Tuning a nanobody against a ComN-like regulator

The target was a ComN-like post-transcriptional regulator from Bacillaceae, and the binder was a 120-residue nanobody. All structures and binding effects described here were predicted by computation, and none was measured.

Target sequence: MTAHPYERWHSTLYPFLVSKMEELQLLGYPEATTAEVWSYLLHKKWKKPKEDVFLHQLVQDVMSVSVSGYMTFLTVEAYKAPAFDLKGLT

Starting nanobody: QVQLQESGGGLVQAGGSLRLSCAASGSLFSNDILGWYRQAPGKQRELVAAIISSGPKAYANSVKGRFTISRDNAANTVYLQMNSLKPEDTAVYYCNVLRSYSSENPDAYWGQGTQVTVSS

Structure prediction before any mutation:
Amino acid sequence: MTAHPYERWHSTLYPFLVSKMEELQLLGYPEATTAEVWSYLLHKKWKKPKEDVFLHQLVQDVMSVSVSGYMTFLTVEAYKAPAFDLKGLT
Amino acid sequence: QVQLQESGGGLVQAGGSLRLSCAASGSLFSNDILGWYRQAPGKQRELVAAIISSGPKAYANSVKGRFTISRDNAANTVYLQMNSLKPEDTAVYYCNVLRSYSSENPDAYWGQGTQVTVSS
């Protein structure tokens, strides 16, 4: 698998990723990280990247990440994991 | 090239309000991402608010409901209305424009910053 074509935007988008991570943390998900928000974007929201994308479109996508979409994605990723995680302990 | 100049900072008591302005010397494009960032002593610069020229807005959670970003296209100016100010809002506030013409590297333009100090 080649690198995702939007990887080159990571540093530019990072302040918006931090803002989204902090939103998720305040909404009751203290384990949220910029890496997980980024992974959600690459694998779910940008599964079919466009060739002629502009920066403002990507920023809008980051700003529009919903709690429900993010949590659905994390549930699917946890389902793939072989080991019991911290949430399973409680 | 775009040159940015912030104004409207100063000293204000907690609970007070300030309105920051950012005047651009060049034209702002409809696809520009306009933002306000802040940096407190000993901290990293953080996003406070952003507006995409097409309309969507984002805010840091610490300022939601208290701060409003807006744009005046005729005046080539971006504003940050700051209400219910707290001492934690004390920082240098920077105006920023992010511009991308294609798939090339984006251009970033920064102002010099304006000090906001909120006393208890």

The site was mostly helical, combining target residues from Arg8 to Leu26 with others from Val53 to Ser64. It offered hydrophobic side chains, including Phe16, Leu55, Val59 and Met63, alongside polar ones such as Ser19, Glu23 and Gln60. Numbering runs sequentially along each chain and follows no antibody scheme.

The starting nanobody used all three binding loops. Ile33 in CDR1 and Ile52 in CDR2 lay against target His56 and Val59, while Leu98 and Pro106 in CDR3 met target Leu55. From the framework, Leu47 covered target Pro15 and Phe16, and Lys64 formed a salt bridge with target Glu23. Each variant was built on the running best and compared with it.

Predicted affinity after S100G was reduced. Ser100 in CDR3 had only grazed target Trp9, Phe54 and Leu55, yet the glycine variant had no reliable pose. Glycine frees the backbone and may have loosened the loop, but such faint contacts did not establish a cause.

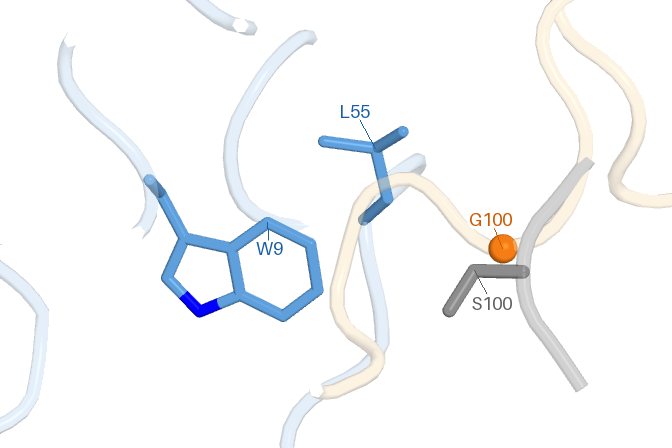
S100G overlaid on the earlier pose near target Trp9 and Leu55, with the old side chain gray, the new one orange and target residues blue. The close-ups each come from a single predicted structure, whose polar contacts are dashed; only those that persist from model to model count as bonds in the text.

L98T was a loss for predicted binding. The binder's Leu98 had rested on target Leu55, and with threonine the complex could not be placed with confidence. A shorter, more polar side chain probably served that hydrophobic contact less well.

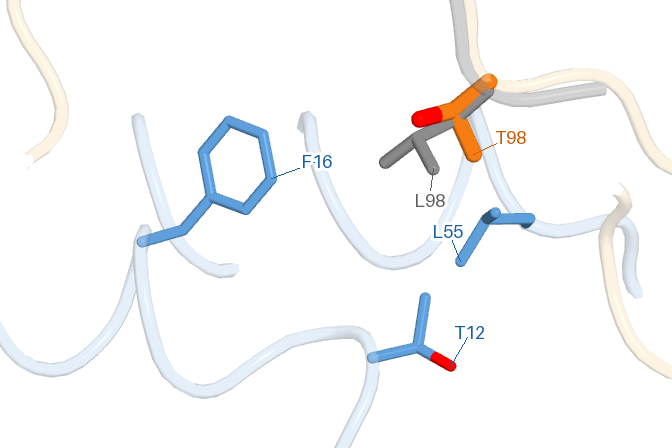
L98T overlaid on the earlier pose, with target Thr12, Phe16 and Leu55.

The variant pairing S100G with Y101M came out about level in predicted affinity and was not kept. It adopted a different pose, in which Gly100 had no steady contact and Met101 lay against target Tyr79, whereas Tyr101 had brushed target Phe54. The tie therefore did not show that glycine was harmless in the original arrangement.

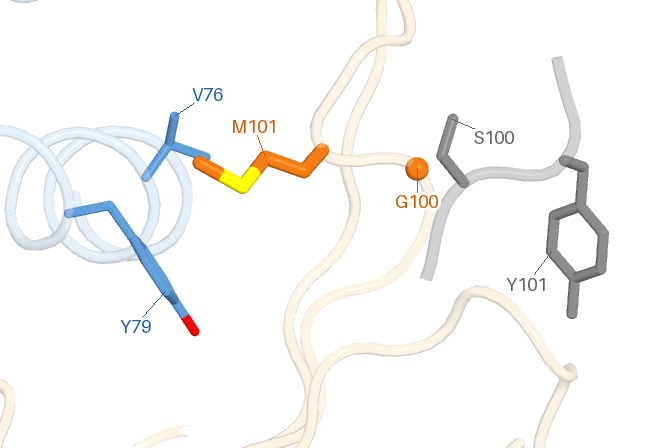
S100G and Y101M near target Val76 and Tyr79, with the old binder overlaid on the new pose.

Modelled affinity after A50Q fell sharply. Ala50 in CDR2 had sat directly against target Phe16, and no dependable pose emerged with glutamine. Where a methyl group already reaches an aromatic ring, there may be no room for a long polar side chain.

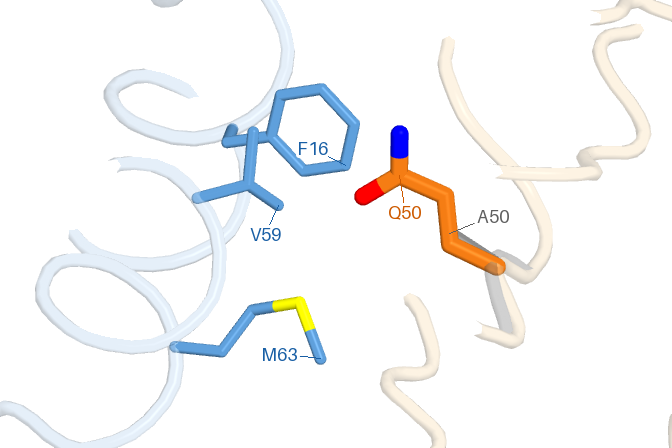
A50Q overlaid on the earlier pose, with target Phe16, Val59 and Met63.

S103R was roughly neutral for predicted binding. Arginine at this CDR3 position preserved serine's backbone hydrogen bond to target Arg8 and added packing and a salt bridge with target Asp52. The cost of desolvating the charges and ordering a flexible side chain may have cancelled the benefit. The starting design remained the running best.

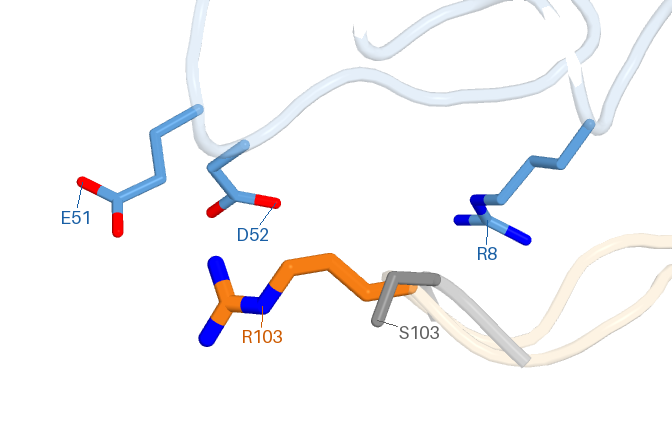
S103R with target Arg8, Glu51 and Asp52.

The variant carrying I33T, S54F, L98P and P106I showed a large loss in predicted affinity. The binder's Ile33, Leu98 and Pro106 had all touched target Leu55, while Ser54 in CDR2 had no steady partner. Disturbing that cluster could explain the lack of a reliable pose, though no single swap could be blamed.

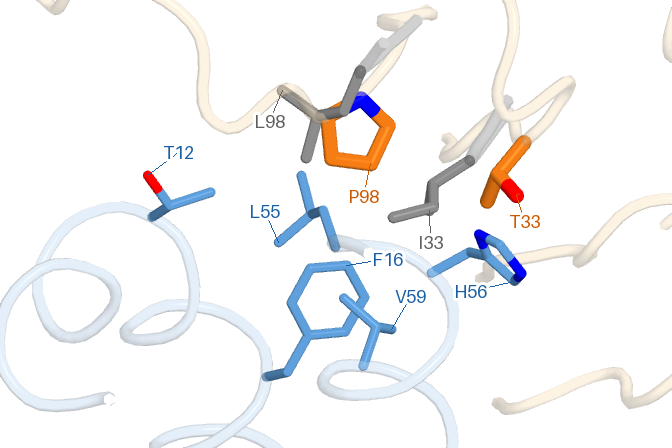
I33T and L98P overlaid on the earlier pose, with target Phe16, Leu55, His56 and Val59.

Predicted affinity after A58Q improved, and this variant became the running best. Ala58 in CDR2 had touched only target Met63. Glutamine kept that contact and also reached target Ser19, packing against it and forming a hydrogen bond. The same swap that had fared badly at position 50 apparently found both space and a polar partner here.

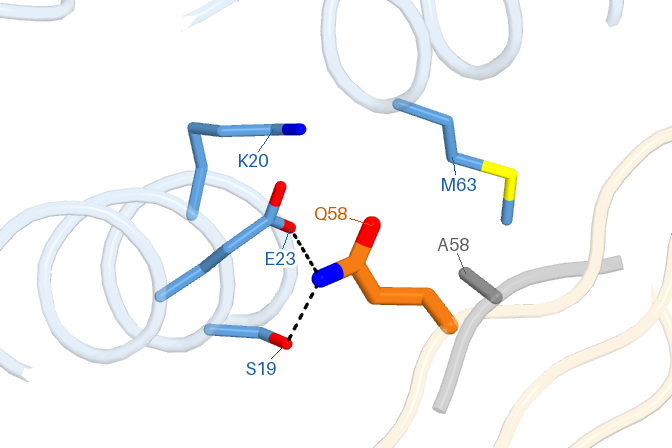
A58Q with target Ser19, Lys20, Glu23 and Met63.

Y59I with S102V was a loss for computed binding. Tyr59 in CDR2 had made a backbone hydrogen bond to target Ser19, which isoleucine scarcely reached. In CDR3, Val102 leaned on target Asp52, replacing serine's faint contacts with target Trp9, Val53 and Phe54. The salt bridge from binder Lys64 to target Glu23 also disappeared, so the new packing seemed a poor trade for the polar bonds.

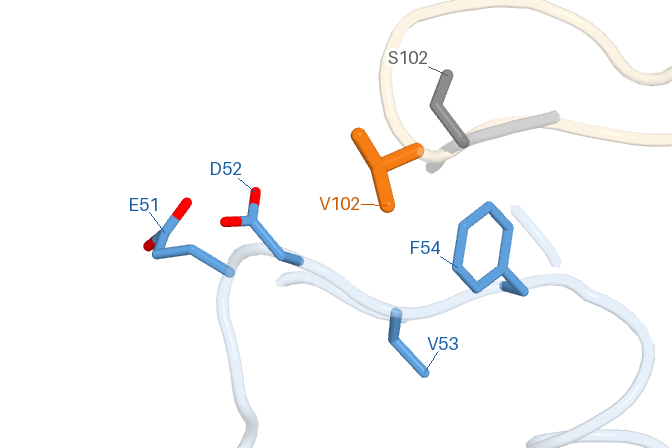
S102V with target Asp52, Val53 and Phe54.

The variant with L98I and S102F dropped steeply in predicted affinity and gave no trustworthy pose. In the running best, Leu98 lay against target Phe16, and Ser102 only skimmed the target. Branching nearer the backbone at 98, aromatic bulk at 102, or both could have spoiled the fit of CDR3.

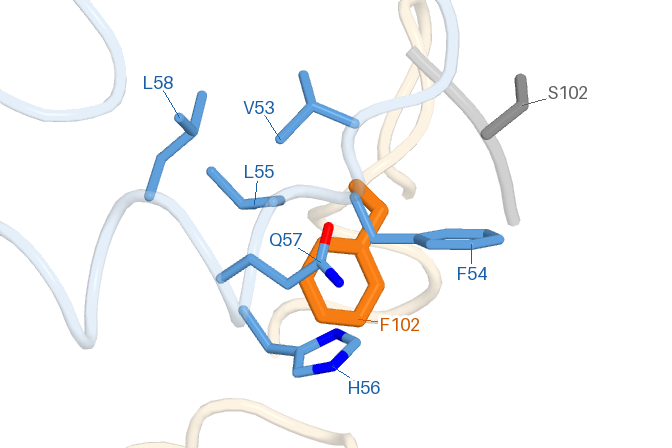
S102F overlaid on the earlier pose, with target Val53, Phe54 and Leu55.

Expected affinity after N31L, I33L, P56M and S102Y was greatly reduced. Binder Asn31 had contacted target His56, Ile33 had spanned target Phe16, Leu55, His56 and Val59, and Pro56 had met target Gln60 and Met63. Without a reliable new pose the cause stayed open, although an aromatic residue at binder position 102 was again a suspect.

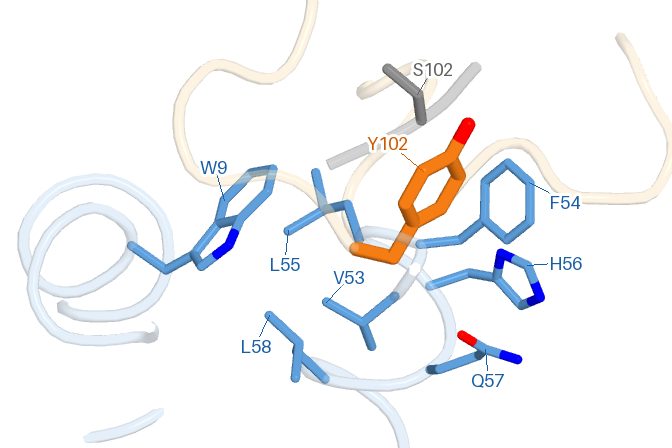
S102Y overlaid on the earlier pose, with target Trp9, Val53, Phe54 and Leu55.

I33V with I52V was a gain for predicted binding, and both swaps were carried forward. Each removed one carbon while preserving a branched hydrophobic shape. Val33 kept target Phe16, His56 and Val59 but released Leu55, which binder Leu98 now contacted. Val52 retained target His56, Val59, Gln60 and Met63. The smaller pair may have let the surfaces settle together better, though neither swap was tested alone.

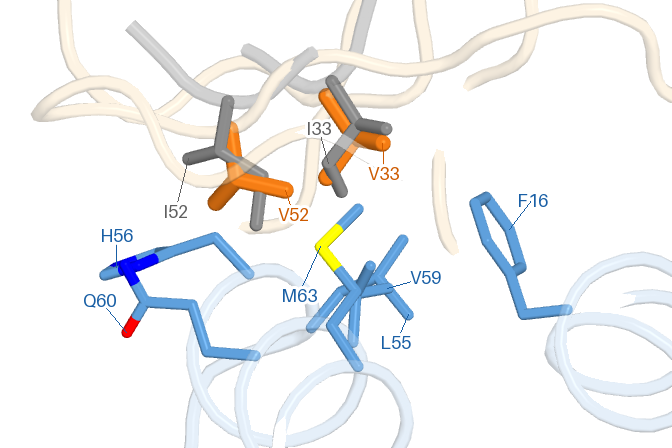
I33V and I52V with target Phe16, Leu55, His56, Val59, Gln60 and Met63.

The variant combining S100L and S102A suffered a large loss in predicted affinity. By this stage, binder Ser100 sat against target Trp9 and Leu55, and Ser102 against target Phe54. Despite those nonpolar neighbours, more hydrophobic replacements yielded no convincing pose. Leucine may have been too large, or the serine hydroxyls may have helped shape the loop.

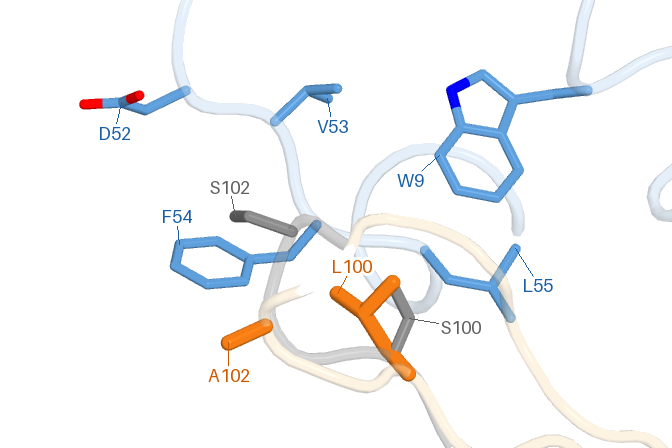
S100L and S102A with target Trp9, Phe54 and Leu55.

Predicted affinity after Q58A was reduced, so glutamine stayed. Alanine still touched target Met63 but could not form the hydrogen bond to target Ser19. This reversal supported the inference that reaching Ser19 was what made glutamine useful.

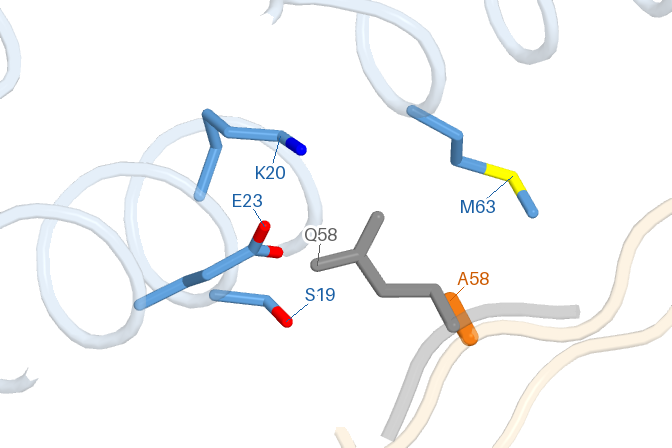
Q58A with target Ser19, Lys20, Glu23 and Met63.

P56L was a gain for modelled binding and entered the running best. Pro56 in CDR2 had by then only grazed target Gln60 and Met63, whereas leucine packed against the methionine. Binder Ser54 also gained a hydrogen bond to target Gln60, while Val52 lost contact with target His56. Better hydrophobic reach and a small adjustment of the loop may both have contributed.

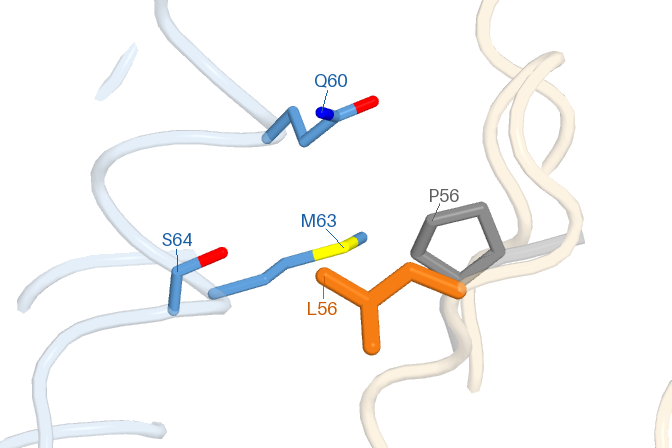
P56L with target Gln60, Met63 and Ser64.

Variant L56K brought a large loss in predicted affinity and could not be positioned reliably. It put a charge where leucine had met target Met63, suggesting that this spot favored nonpolar character and that length alone was insufficient.

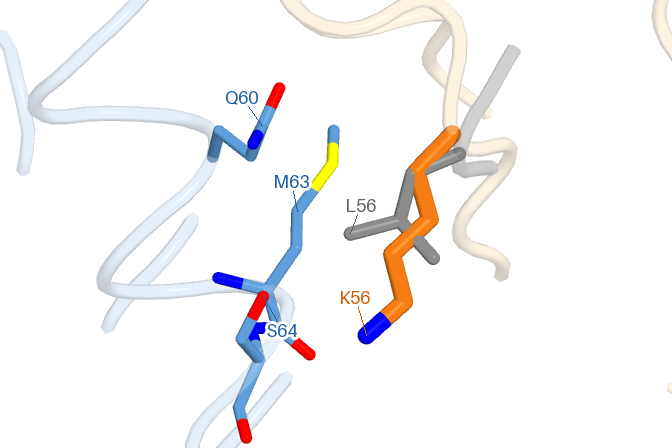
L56K overlaid on the earlier pose, with target Gln60, Met63 and Ser64.

Computed affinity after S54R and S103A declined. Arg54 only brushed target Gln60, to which serine had been hydrogen-bonded. Ala103 rested on target Trp9, but the backbone hydrogen bond to target Arg8 was gone, and binder Pro106 came away from target Thr12 and Leu55. Contacts suffered in both CDR2 and CDR3, so either swap could have been responsible.

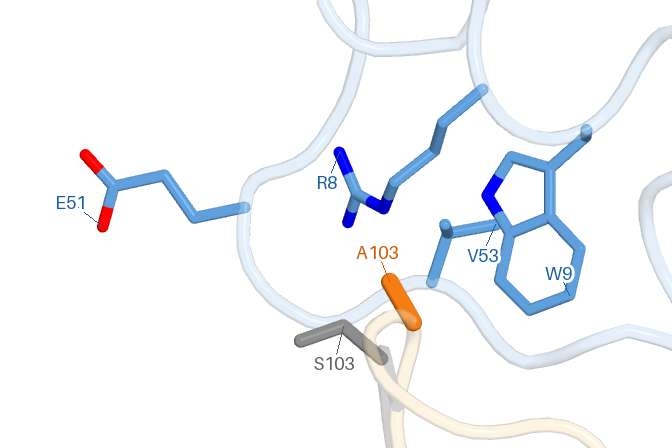
S103A with target Arg8 and Trp9.

Y101M alone was about neutral for predicted binding and was not adopted. Tyrosine's glancing contact with target Phe54 gave way to a methionine with no steady partner, and binder Pro106 lost its contact with target Leu55. The side chain at 101 appeared to contribute little in this pose.

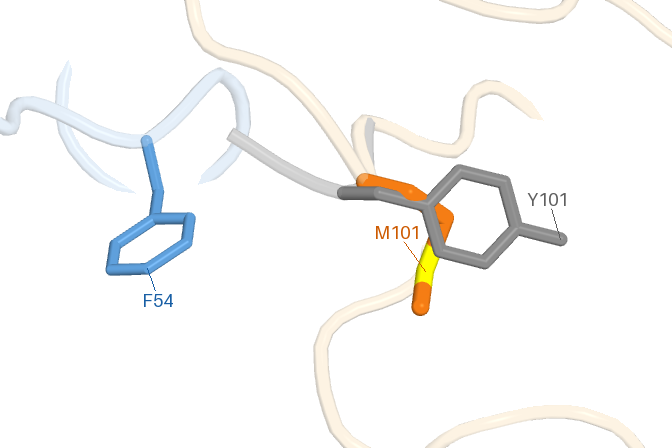
Y101M with target Phe54.

The variant with N31R, S53T, L56F and K57T gained in predicted affinity, and all four swaps were kept. In CDR1, Arg31 retained target His56 and added target Phe54. In CDR2, Thr53 packed against target His56, which serine had hardly reached, and Phe56 extended leucine's contact with target Met63 to Gln60 and Ser64. Thr57, like lysine, only skimmed target Met63. Elsewhere, binder Asn61 shifted its packing from target Glu22 to Glu23, and binder Tyr59 lost its backbone hydrogen bond to target Ser19. Broader packing plausibly outweighed that loss, but the credit belonged to the group.

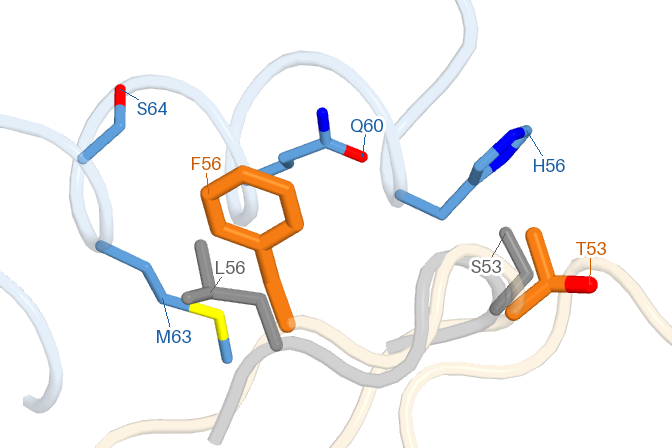
L56F and S53T with target His56, Gln60, Met63 and Ser64.

This variant was the overall best and was predicted to bind far better than the start. It carried N31R, I33V, I52V, S53T, P56F, K57T and A58Q.

Final nanobody: QVQLQESGGGLVQAGGSLRLSCAASGSLFSRDVLGWYRQAPGKQRELVAAIVTSGFTQYANSVKGRFTISRDNAANTVYLQMNSLKPEDTAVYYCNVLRSYSSENPDAYWGQGTQVTVSS

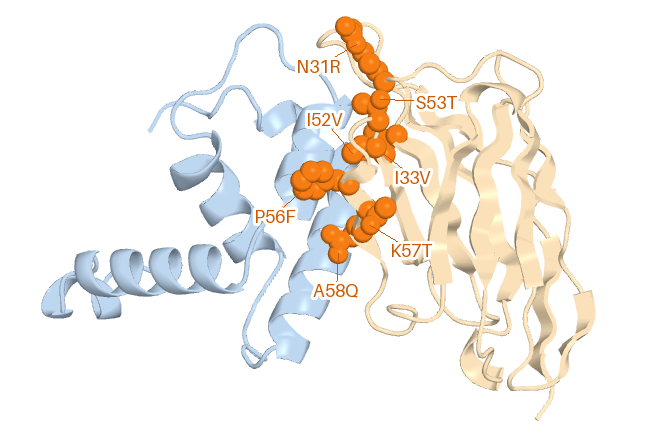
The final complex, with the target pale blue, the binder pale orange and side chains that differ from the start as orange spheres.

Overall, the predictions favored compact hydrophobic side chains at the centre of the interface: binder Val33, Ala50 and Val52 over the surface formed by target Phe16, His56 and Val59, with Leu98 and Pro106 against target Leu55. They favored a larger nonpolar residue at binder position 56, leucine or, alongside other swaps, phenylalanine, to cover target Met63. The favored polar contacts joined binder Gln58 to target Ser19 and Glu23, binder Ser54 to target Gln60, binder Lys64 to target Glu23, and the backbone at binder position 103 to target Arg8.

The predictions argued against glutamine's bulk at binder position 50, lysine at 56 and replacing Leu98. Serines at 100 and 102 were best left in place, although most of that evidence came from combined swaps. Changes at 101 and 103 could be tolerated, but even an added salt bridge from 103 brought no predicted gain.